# An antibody interface on a RelE/StbE toxin

An isoleucine juts from a helix on our target, a bacterial type II toxin-antitoxin mRNA interferase of the RelE/StbE family. The starting binder, an antibody Fv, surrounds that greasy side chain with light-chain phenylalanines. Every structure and outcome here is a computer prediction, and none comes from a lab measurement.

The target sequence: MKKSLSRIDYSKGFNKQLKKAPLSIKIALRQRLGLFIADQFHPQLNNHTLTGKYKGYRSINITGDWRAIYSEEKDAVIFELLGTHSQLYK

The starting design: VH: QVQLVQSGAEVKKPGASVKVSCKASGYTFTDYAMNWVRQAPGQGLEWMGDIDPEDGSTQYDKKFQGRVTMTRDTSISTAYMELSRLRSDDTAVYYCARGSTRLKGIKLLDVWGQGTTVTVSS VL: DIQMTQSPSFLSASVGDRVTITCRASQGIDFFLAWYQQKPEKAPKRLIYAADMLDSGVPSRFSGSGSGTEFTLTISSLQPEDFATYYCQQFASDTPTFGQGTKLEIK

Modelled complex:
Amino acid sequence: MKKSLSRIDYSKGFNKQLKKAPLSIKIALRQRLGLFIADQFHPQLNNHTLTGKYKGYRSINITGDWRAIYSEEKDAVIFELLGTHSQLYK
Amino acid sequence: QVQLVQSGAEVKKPGASVKVSCKASGYTFTDYAMNWVRQAPGQGLEWMGDIDPEDGSTQYDKKFQGRVTMTRDTSISTAYMELSRLRSDDTAVYYCARGSTRLKGIKLLDVWGQGTTVTVSS
Amino acid sequence: DIQMTQSPSFLSASVGDRVTITCRASQGIDFFLAWYQQKPEKAPKRLIYAADMLDSGVPSRFSGSGSGTEFTLTISSLQPEDFATYYCQQFASDTPTFGQGTKLEIK
């Protein structure tokens, strides 16, 4: 199996949501990904497991009520969704 | 405080092997990958490979595949790099360096050992 | 492998100068780039990760920028202790690679 170029991958859905996101969110996401790379559980990320609809996934805070939802594999993470709390839990 | 302390300088003849140790302290040894990087005199940095201390799995750069063996002893929080069939162009300072994240596939380095000089001469 | 090319290879500057070192990747690496400083006979020290994130304890005169294939390290007001060799490193792939280094000398 060919390994990805990086150990942080983005789903098609995530990329679609990112393309539509306000510039302020694009900037904040990049900064949060930097923190994530340095420390996956940095306090500012509020990294936590999810229940219910997104059981088996984890969430990090971007800014305001924007969240990034990701899944973990052995050697990588896959960012699956990006949106406001209401968009993700509608 | 996170610290990596390496074994002392080595002088070897061509064809021999060298094993460098790297003792970690100040963090959970098995949570972070351990990387090895070398630097020949007057040259830049060259990544050799890494080991996941939790399960012992390794990844080696193609240049060293077949000559390098990376191991660890979790009971004493120590990583090892052994390079065999030494040549004069293996003369270098060998560094251990910790991966900065628990995502061991990310090869970003934060803490480095002091370096171990290995000299290969006839 | 992703090749990392730094320019210049050698730079001489005066205290107080603004210094810029560039690093180019042979293919896109997004923001997965770090900058290291190495003084003679010492291990490298990381200054910047993720292209522009300053490490703790690193003076604010250091900054990084760039994404994709072109990156810069800037020292806004050079100090005598900044004499060193600087390396960029990509961590976008399973096999990290370093630039060849930029030796910075103080006039």
């Amino acid at each position: 199996m060919k390994k990805s170029l990086s150990r942080i991958d983005y789903s098609k859905g995530f990329n679609k949501q990112l393309k539509k996101a306000p510039l302020s969110i694009k900037i904040a996401l990049r900064q949060r990904l930097g923190l994530f790379i340095a420390d996956q559980f940095h306090p500012q990320l509020n990294n936590h497991t999810l229940t219910g609809k997104y059981k088996g996934y984890r969430s990090i805070n971007i800014t305001g009520d924007w969240r990034a939802i990701y899944s973990e594999e052995k050697d990588a993470v896959i960012f699956e969704l990006l949106g406001t709390h209401s968009q993700l839990y509608k | 405080q996170v610290q990596l302390v390496q074994s002392g300088a080595e002088v070897k003849k061509p064809g021999a092997s060298v094993k460098v140790s790297c003792k970690a302290s100040g963090y959970t040894f098995t949570d972070y990958a351990m990387n090895w990087v070398r630097q020949a005199p007057g040259q830049g940095l060259e990544w050799m490979g890494d080991i996941d201390p939790e399960d012992g799995s390794t990844q080696y750069d193609k240049k060293f595949q077949g000559r390098v063996t990376m191991t660890r002893d979790t009971s004493i929080s120590t990583a090892y790099m052994e390079l065999s069939r030494l040549r004069s162009d293996d003369t270098a300072v060998y560094y251990c360096a910790r991966g900065s994240t628990r995502l061991k596939g990310i090869k970003l380095l934060d803490v480095w050992g002091q370096g171990t000089t290995v000299t290969v001469s006839s | 492998d992703i090749q990392m090319t730094q320019s210049p290879s050698f730079l001489s500057a005066s205290v107080g100068d603004r210094v810029t070192i560039t690093c180019r990747a042979s293919q896109g690496i997004d923001f997965f780039l770090a900058w290291y400083q190495q003084k003679p006979e010492k291990a490298p020290k990381r200054l910047i990760y993720a292209a522009d994130m300053l490490d703790s304890g690193v003076p604010s005169r250091f900054s990084g920028s760039g994404s994709g294939t072109e990156f810069t390290l800037t020292i806004s007001s050079l100090q005598p202790e900044d004499f060193a060799t600087y390396y960029c490193q990509q961590f976008a792939s399973d096999t990290p690679t370093f630039g060849q280094g930029t030796k910075l000398e103080i006039k």

Numbering is sequential along each chain, and binder residues are marked heavy or light. Each trial mutates the template, meaning the best design so far, and is compared with it.

## CDR-H3 and the light chain along the helix

Do heavy S100W and light Y49F affect binding? They seem to: predicted binding weakens. In the template, heavy S100 in CDR-H3 grazes target I37 and A38, while the framework residue light Y49 rests against target A38. Tryptophan may crowd this spot, but the variant cannot be placed reliably, and neither mutation can be singled out.

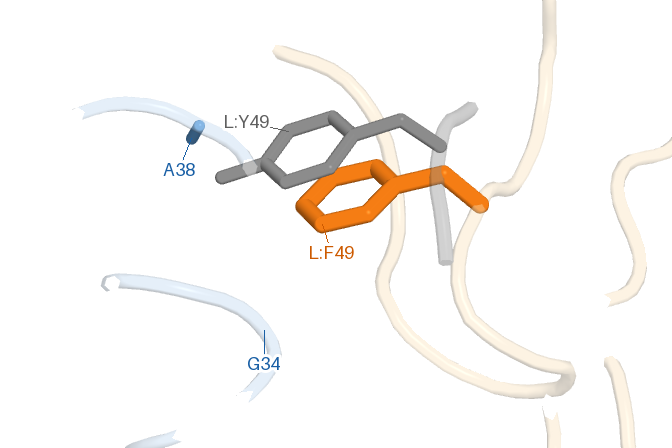
Light Y49F near target G34 and A38, with the old side chain gray, the new one orange and target residues blue. Only one of the repeated predictions is pictured each time, with dashes for its possible hydrogen bonds; only those that persist from model to model count as bonds in the text.

Do heavy R102Y and light Y49W compromise binding? Yes, severely, according to the prediction. Heavy R102 only brushes target F41 before losing its charge, and light Y49 takes on a larger ring beside target A38. No dependable pose emerges to show which change matters.

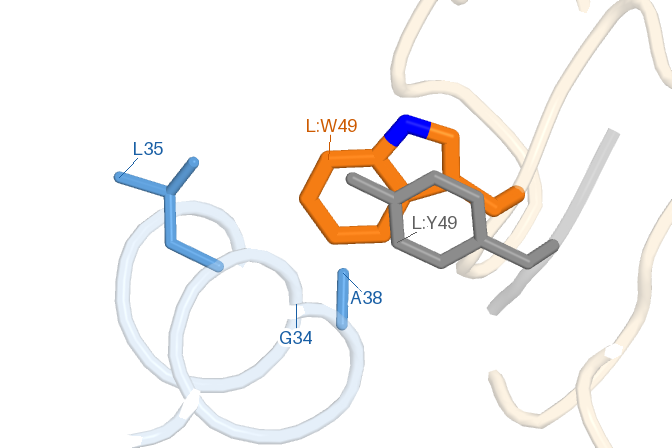
Light Y49W with target G34, L35 and A38.

Which way does affinity move with heavy T101I and light A50D? It is predicted to move sharply downward. Heavy T101 skims target F36 and I37, and light A50 in CDR-L2 hydrogen bonds through its backbone to target R30. Aspartate might seem a natural partner for arginine, but burying a charge against the helix could be costly. With the variant's placement uncertain, that remains a guess.

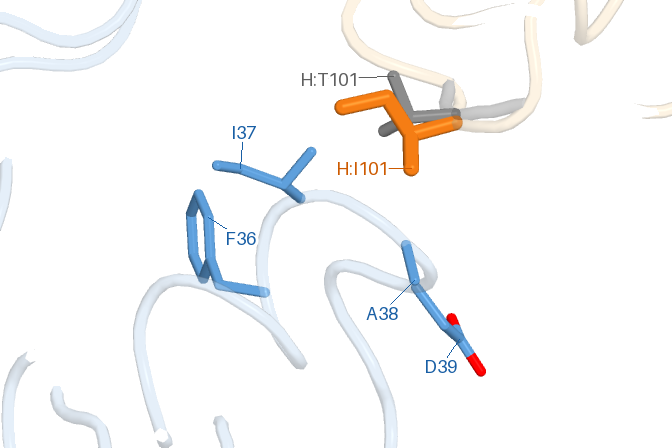
Heavy T101I laid onto the template's pose, with target F36, I37, A38 and D39.

What is the expected effect of heavy G105Q with light F31D? Binding is expected to diminish greatly. Heavy G105 lies at the fringe of target R7 and D75, while light F31 in CDR-L1 covers target R30, L33 and I37. The variant has no trustworthy pose, but swapping that ring for a short, charged group plausibly deprives a hydrophobic patch of its partner.

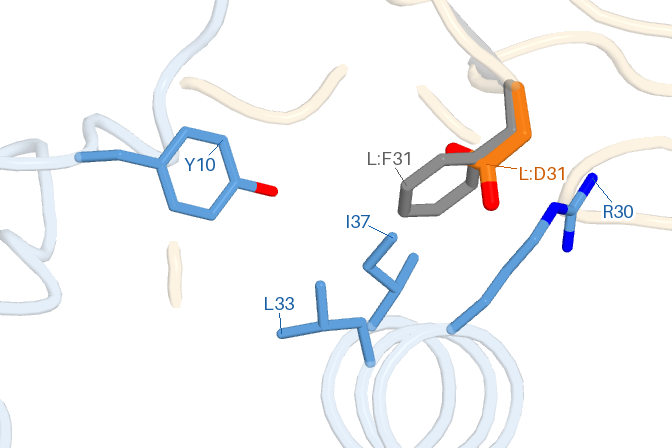
Light F31D laid onto the template's pose, with target Y10, R30, L33 and I37.

## The CDR3 loops and the target's strands

Is a variant with heavy L103I and light Y49W expected to bind less well than the template? Yes, much weaker binding is predicted, with no reliable pose. In the template, heavy L103 nestles among target F36, Q40 and V77, and isoleucine would move its branch point toward the backbone. However, both variants with light Y49W fare very poorly, suggesting that tryptophan fits badly beside target A38.

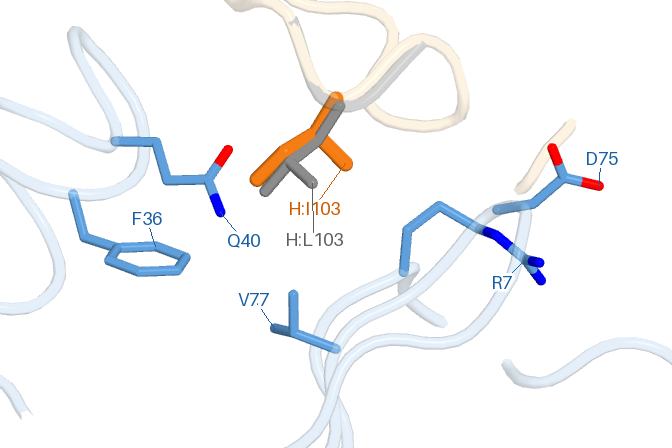
Heavy L103I laid onto the template's pose, with target F36, Q40 and V77.

Is binding preserved with heavy L103V and light A92L? Yes, it is predicted to be essentially preserved. The shorter valine keeps target V77 but exchanges target F36 and Q40 for D75 and A76. In CDR-L3, light L92 leans on target S6 where alanine makes a backbone hydrogen bond.

Elsewhere, heavy S100 gains a hydrogen bond to the backbone of target I37 and contact with target A38, while heavy D52 approaches the like-charged target D75. Gains and costs may cancel, and the template stays.

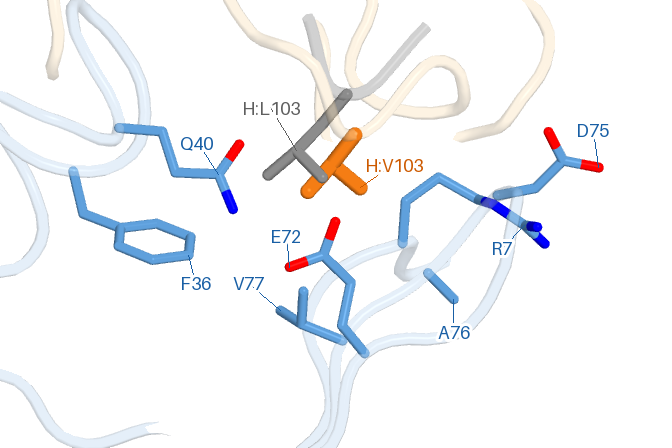
Heavy L103V with target F36, Q40, D75, A76 and V77.

Do heavy G105E and I106W make a difference? Apparently so: modelled binding weakens dramatically. Heavy I106 sits against target I8, and heavy G105 lies near target R7 and D75. Tryptophan could be too bulky, or glutamate could repel target D75, but there is no settled pose to decide between them.

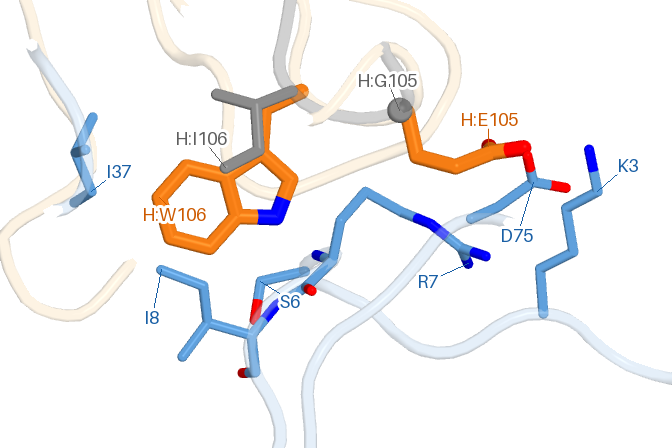
Heavy I106W and G105E laid onto the template's pose, with target R7, I8 and D75.

Do heavy D110G and light D94S compromise binding? No, they are a predicted improvement, and both enter the template. Heavy position 110 has no consistent target contact before or after, and light position 94 just grazes target R7 either way, so local contacts do not explain the gain. Elsewhere, heavy D52 and D55 form salt bridges with target K74, perhaps because the loops settle differently.

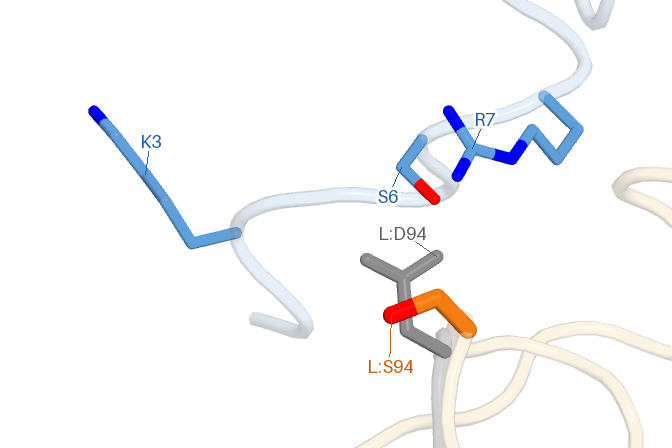
Light D94S with target K3, S6 and R7.

Where does affinity go with heavy T101G and G105R? Computed affinity stays about level, so neither is kept. Glycine retains threonine's faint contact with target Q40 but not I37, and arginine reaches out to hydrogen bond with the backbone of target S4.

The pose shifts, bringing heavy D31 against target F41 and letting heavy Y32 touch and hydrogen bond to target D39. The bridges to target K74 disappear, as does heavy L103's contact with target F36. It looks like an even trade.

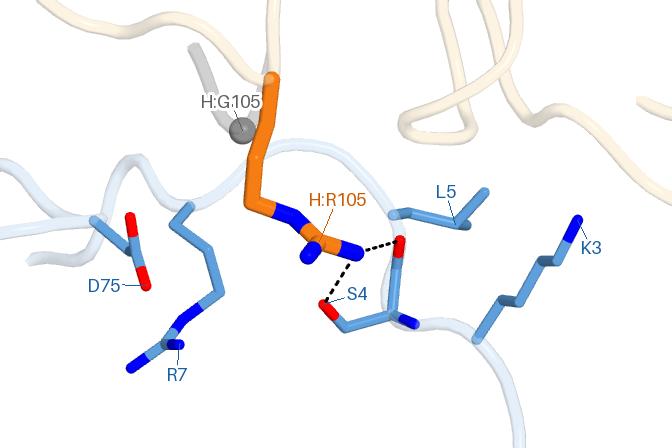
Heavy G105R with target S4, R7 and D75.

## Around the helix face and its rim

What should we expect from heavy D55F with light Y49F? Diminished binding is expected. Phenylalanine at heavy position 55 in CDR-H2 gives up the salt bridge to target K74 and finds no lasting partner. Heavy D52 loses its bridge too, and heavy L103 leaves target Q40 and E72. Light F49 still meets target A38, and light M53 gains target Q31. The heavy-chain losses offer an explanation, although both variants with light Y49F do worse.

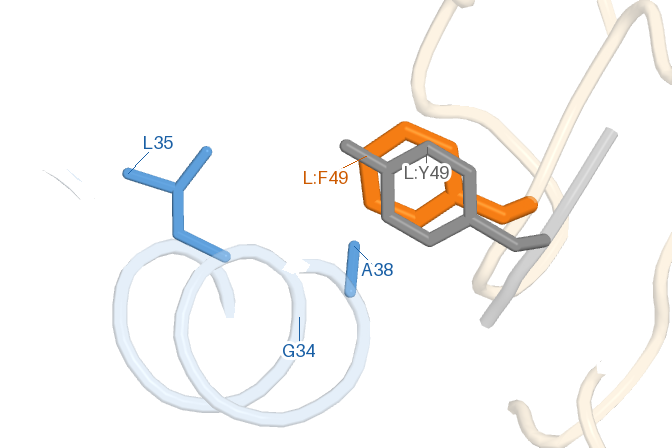
Light Y49F with target G34, L35 and A38.

Is a variant with heavy R102H and light F31L expected to bind less well? Yes, weaker binding is predicted. Heavy R102 lies against target F41 in this template, whereas histidine only skims the area. Light L31 keeps just a trace of contact with target R30 and lets go of target L33 and I37, suggesting that the ring's size and shape matter as well as its greasiness. The bridges to target K74 and heavy L103's contact with target E72 also go.

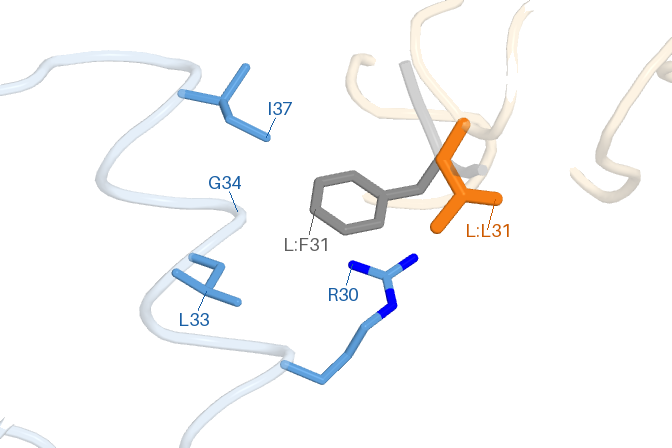
Light F31L with target R30, L33, G34 and I37.

Does binding hold up with heavy G105Y and light M53S? No, it is predicted to be reduced. Tyrosine settles against target R7, D75 and A76, hydrogen bonding to the alanine's backbone. But light M53 covers target G34, where the absence of a side chain leaves room for a long partner, and serine makes no stable contact. The links to target K74 and E72 vanish again, and together these losses may outweigh the tyrosine's contacts.

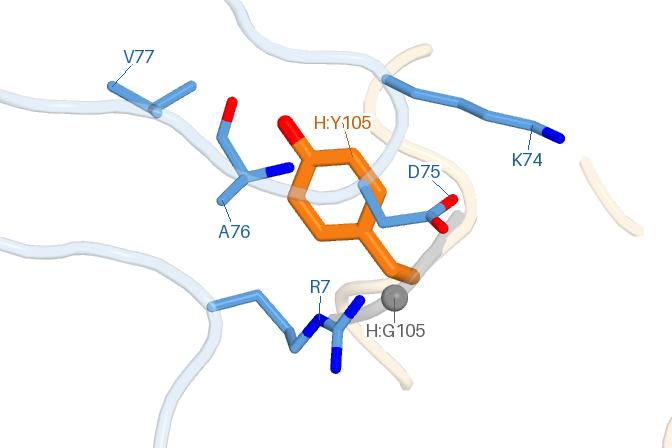
Heavy G105Y with target R7, D75 and A76.

Do light D30M and F32M alter binding? They seem to: predicted binding falls steeply. Light M30 finds target Y10, where aspartate has no regular partner. Light F32, however, spans target I8 and I37, and methionine holds only the latter. The pose shifts and sheds the same links to target K74 and E72. A rigid ring may be better at bracing the binder between strand and helix.

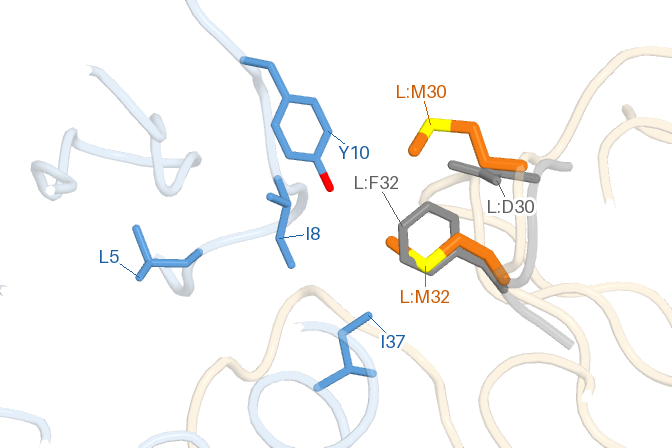
Light F32M and D30M with target L5, I8, Y10 and I37.

Do heavy S100T and light M53D impair binding? Yes, a large loss is predicted, and no reliable pose is found. Threonine adds a branch where heavy S100 brushes target A38, and aspartate puts a charge where methionine covers target G34. Both short, polar replacements of light M53 accompany losses, which fits a preference for nonpolar reach, though neither is tested alone.

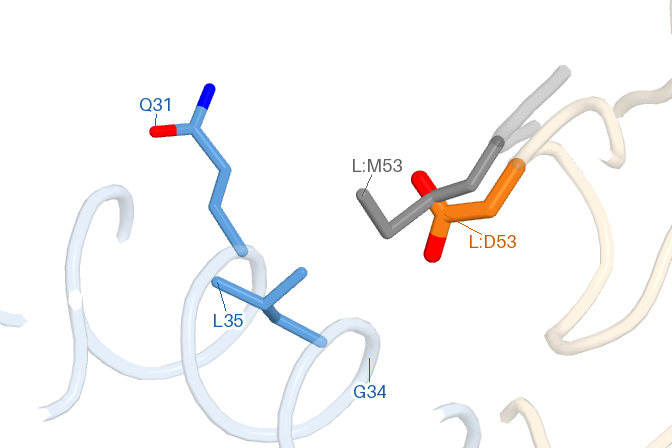
Light M53D with target Q31, G34 and L35.

In which direction do heavy L103Y and light D52E move affinity? Far downward, by prediction. Tyrosine hydrogen bonds to target E72 and keeps target Q40 and V77, but loses target F36. Glutamate has the same charge as aspartate, yet the salt bridge to target R30 disappears, along with light A50's backbone bond to that arginine and the bridges to target K74.

New contacts from heavy S100 to the backbone of target I37 and from heavy T101 to target Q40 do not compensate. Geometry around target R30 may matter as much as charge.

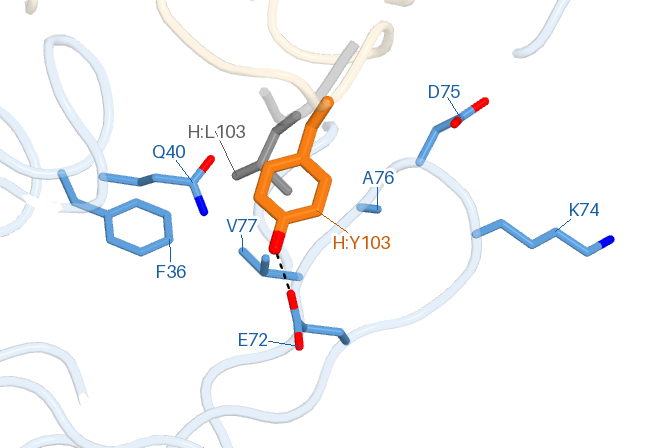
Heavy L103Y with target F36, Q40, E72 and V77.

What is the expected effect of heavy G99N and T101G? They are expected to enhance binding, and both join the template. Heavy N99, like the glycine it replaces, has no persistent target contact. Heavy G101, though, trades threonine's glancing contacts for a backbone-to-backbone hydrogen bond with target A38. Heavy S100 also bonds to that backbone, and light M53 gains target Q31.

Glycine may let the loop approach the helix more closely, but the same mutation brings no net gain alongside heavy G105R, so credit belongs to the pair. The links to target K74 and E72 are lost here too, which suggests they are dispensable and cannot alone explain the earlier declines.

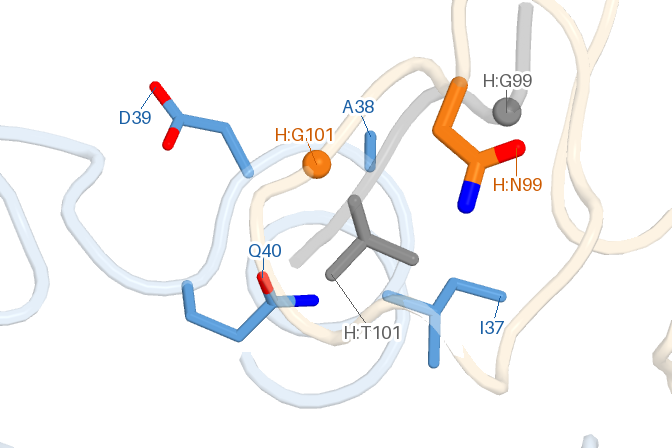
Heavy T101G and G99N with target I37, A38, D39 and Q40.

## The interface as a whole

The best design carries heavy G99N, T101G and D110G with light D94S. It is predicted to bind far better than the start, with moderate confidence in the modelled interface.

Its sequence: VH: QVQLVQSGAEVKKPGASVKVSCKASGYTFTDYAMNWVRQAPGQGLEWMGDIDPEDGSTQYDKKFQGRVTMTRDTSISTAYMELSRLRSDDTAVYYCARNSGRLKGIKLLGVWGQGTTVTVSS VL: DIQMTQSPSFLSASVGDRVTITCRASQGIDFFLAWYQQKPEKAPKRLIYAADMLDSGVPSRFSGSGSGTEFTLTISSLQPEDFATYYCQQFASSTPTFGQGTKLEIK

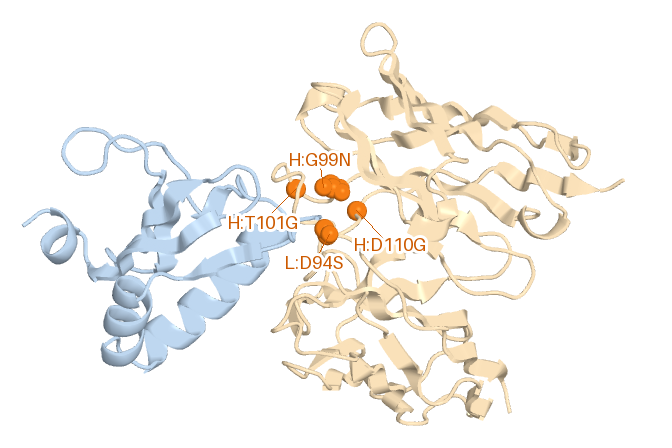
The final complex, with the target pale blue, the binder pale orange and side chains that differ from the start as orange spheres.

Because every trial pairs its mutations, preferences at single positions are inferences. On the helix, the predictions favor aromatic rings at light F31, F32 and F91 around target I37, tyrosine at light 49 over target G34 and A38, and a long nonpolar side chain at light 53 across target Q31, G34 and L35. Target R30 is held by the short acid light D52 and the backbone of the small light A50.

In CDR-H3, they favor small residues at heavy 100 and 101 that hydrogen bond to the backbone of target A38, with heavy L108 alongside. Heavy R102 meets target F41, while aliphatic side chains serve at heavy 103 against target V77 and heavy 106 against target I8.

They disfavor tryptophan at light 49 or heavy 106, acids at light 31, 50 or 53, a longer acid at light 52, and giving up the CDR-L1 rings. New contacts at the rim are not predicted to make up for a loosened hold on the helix.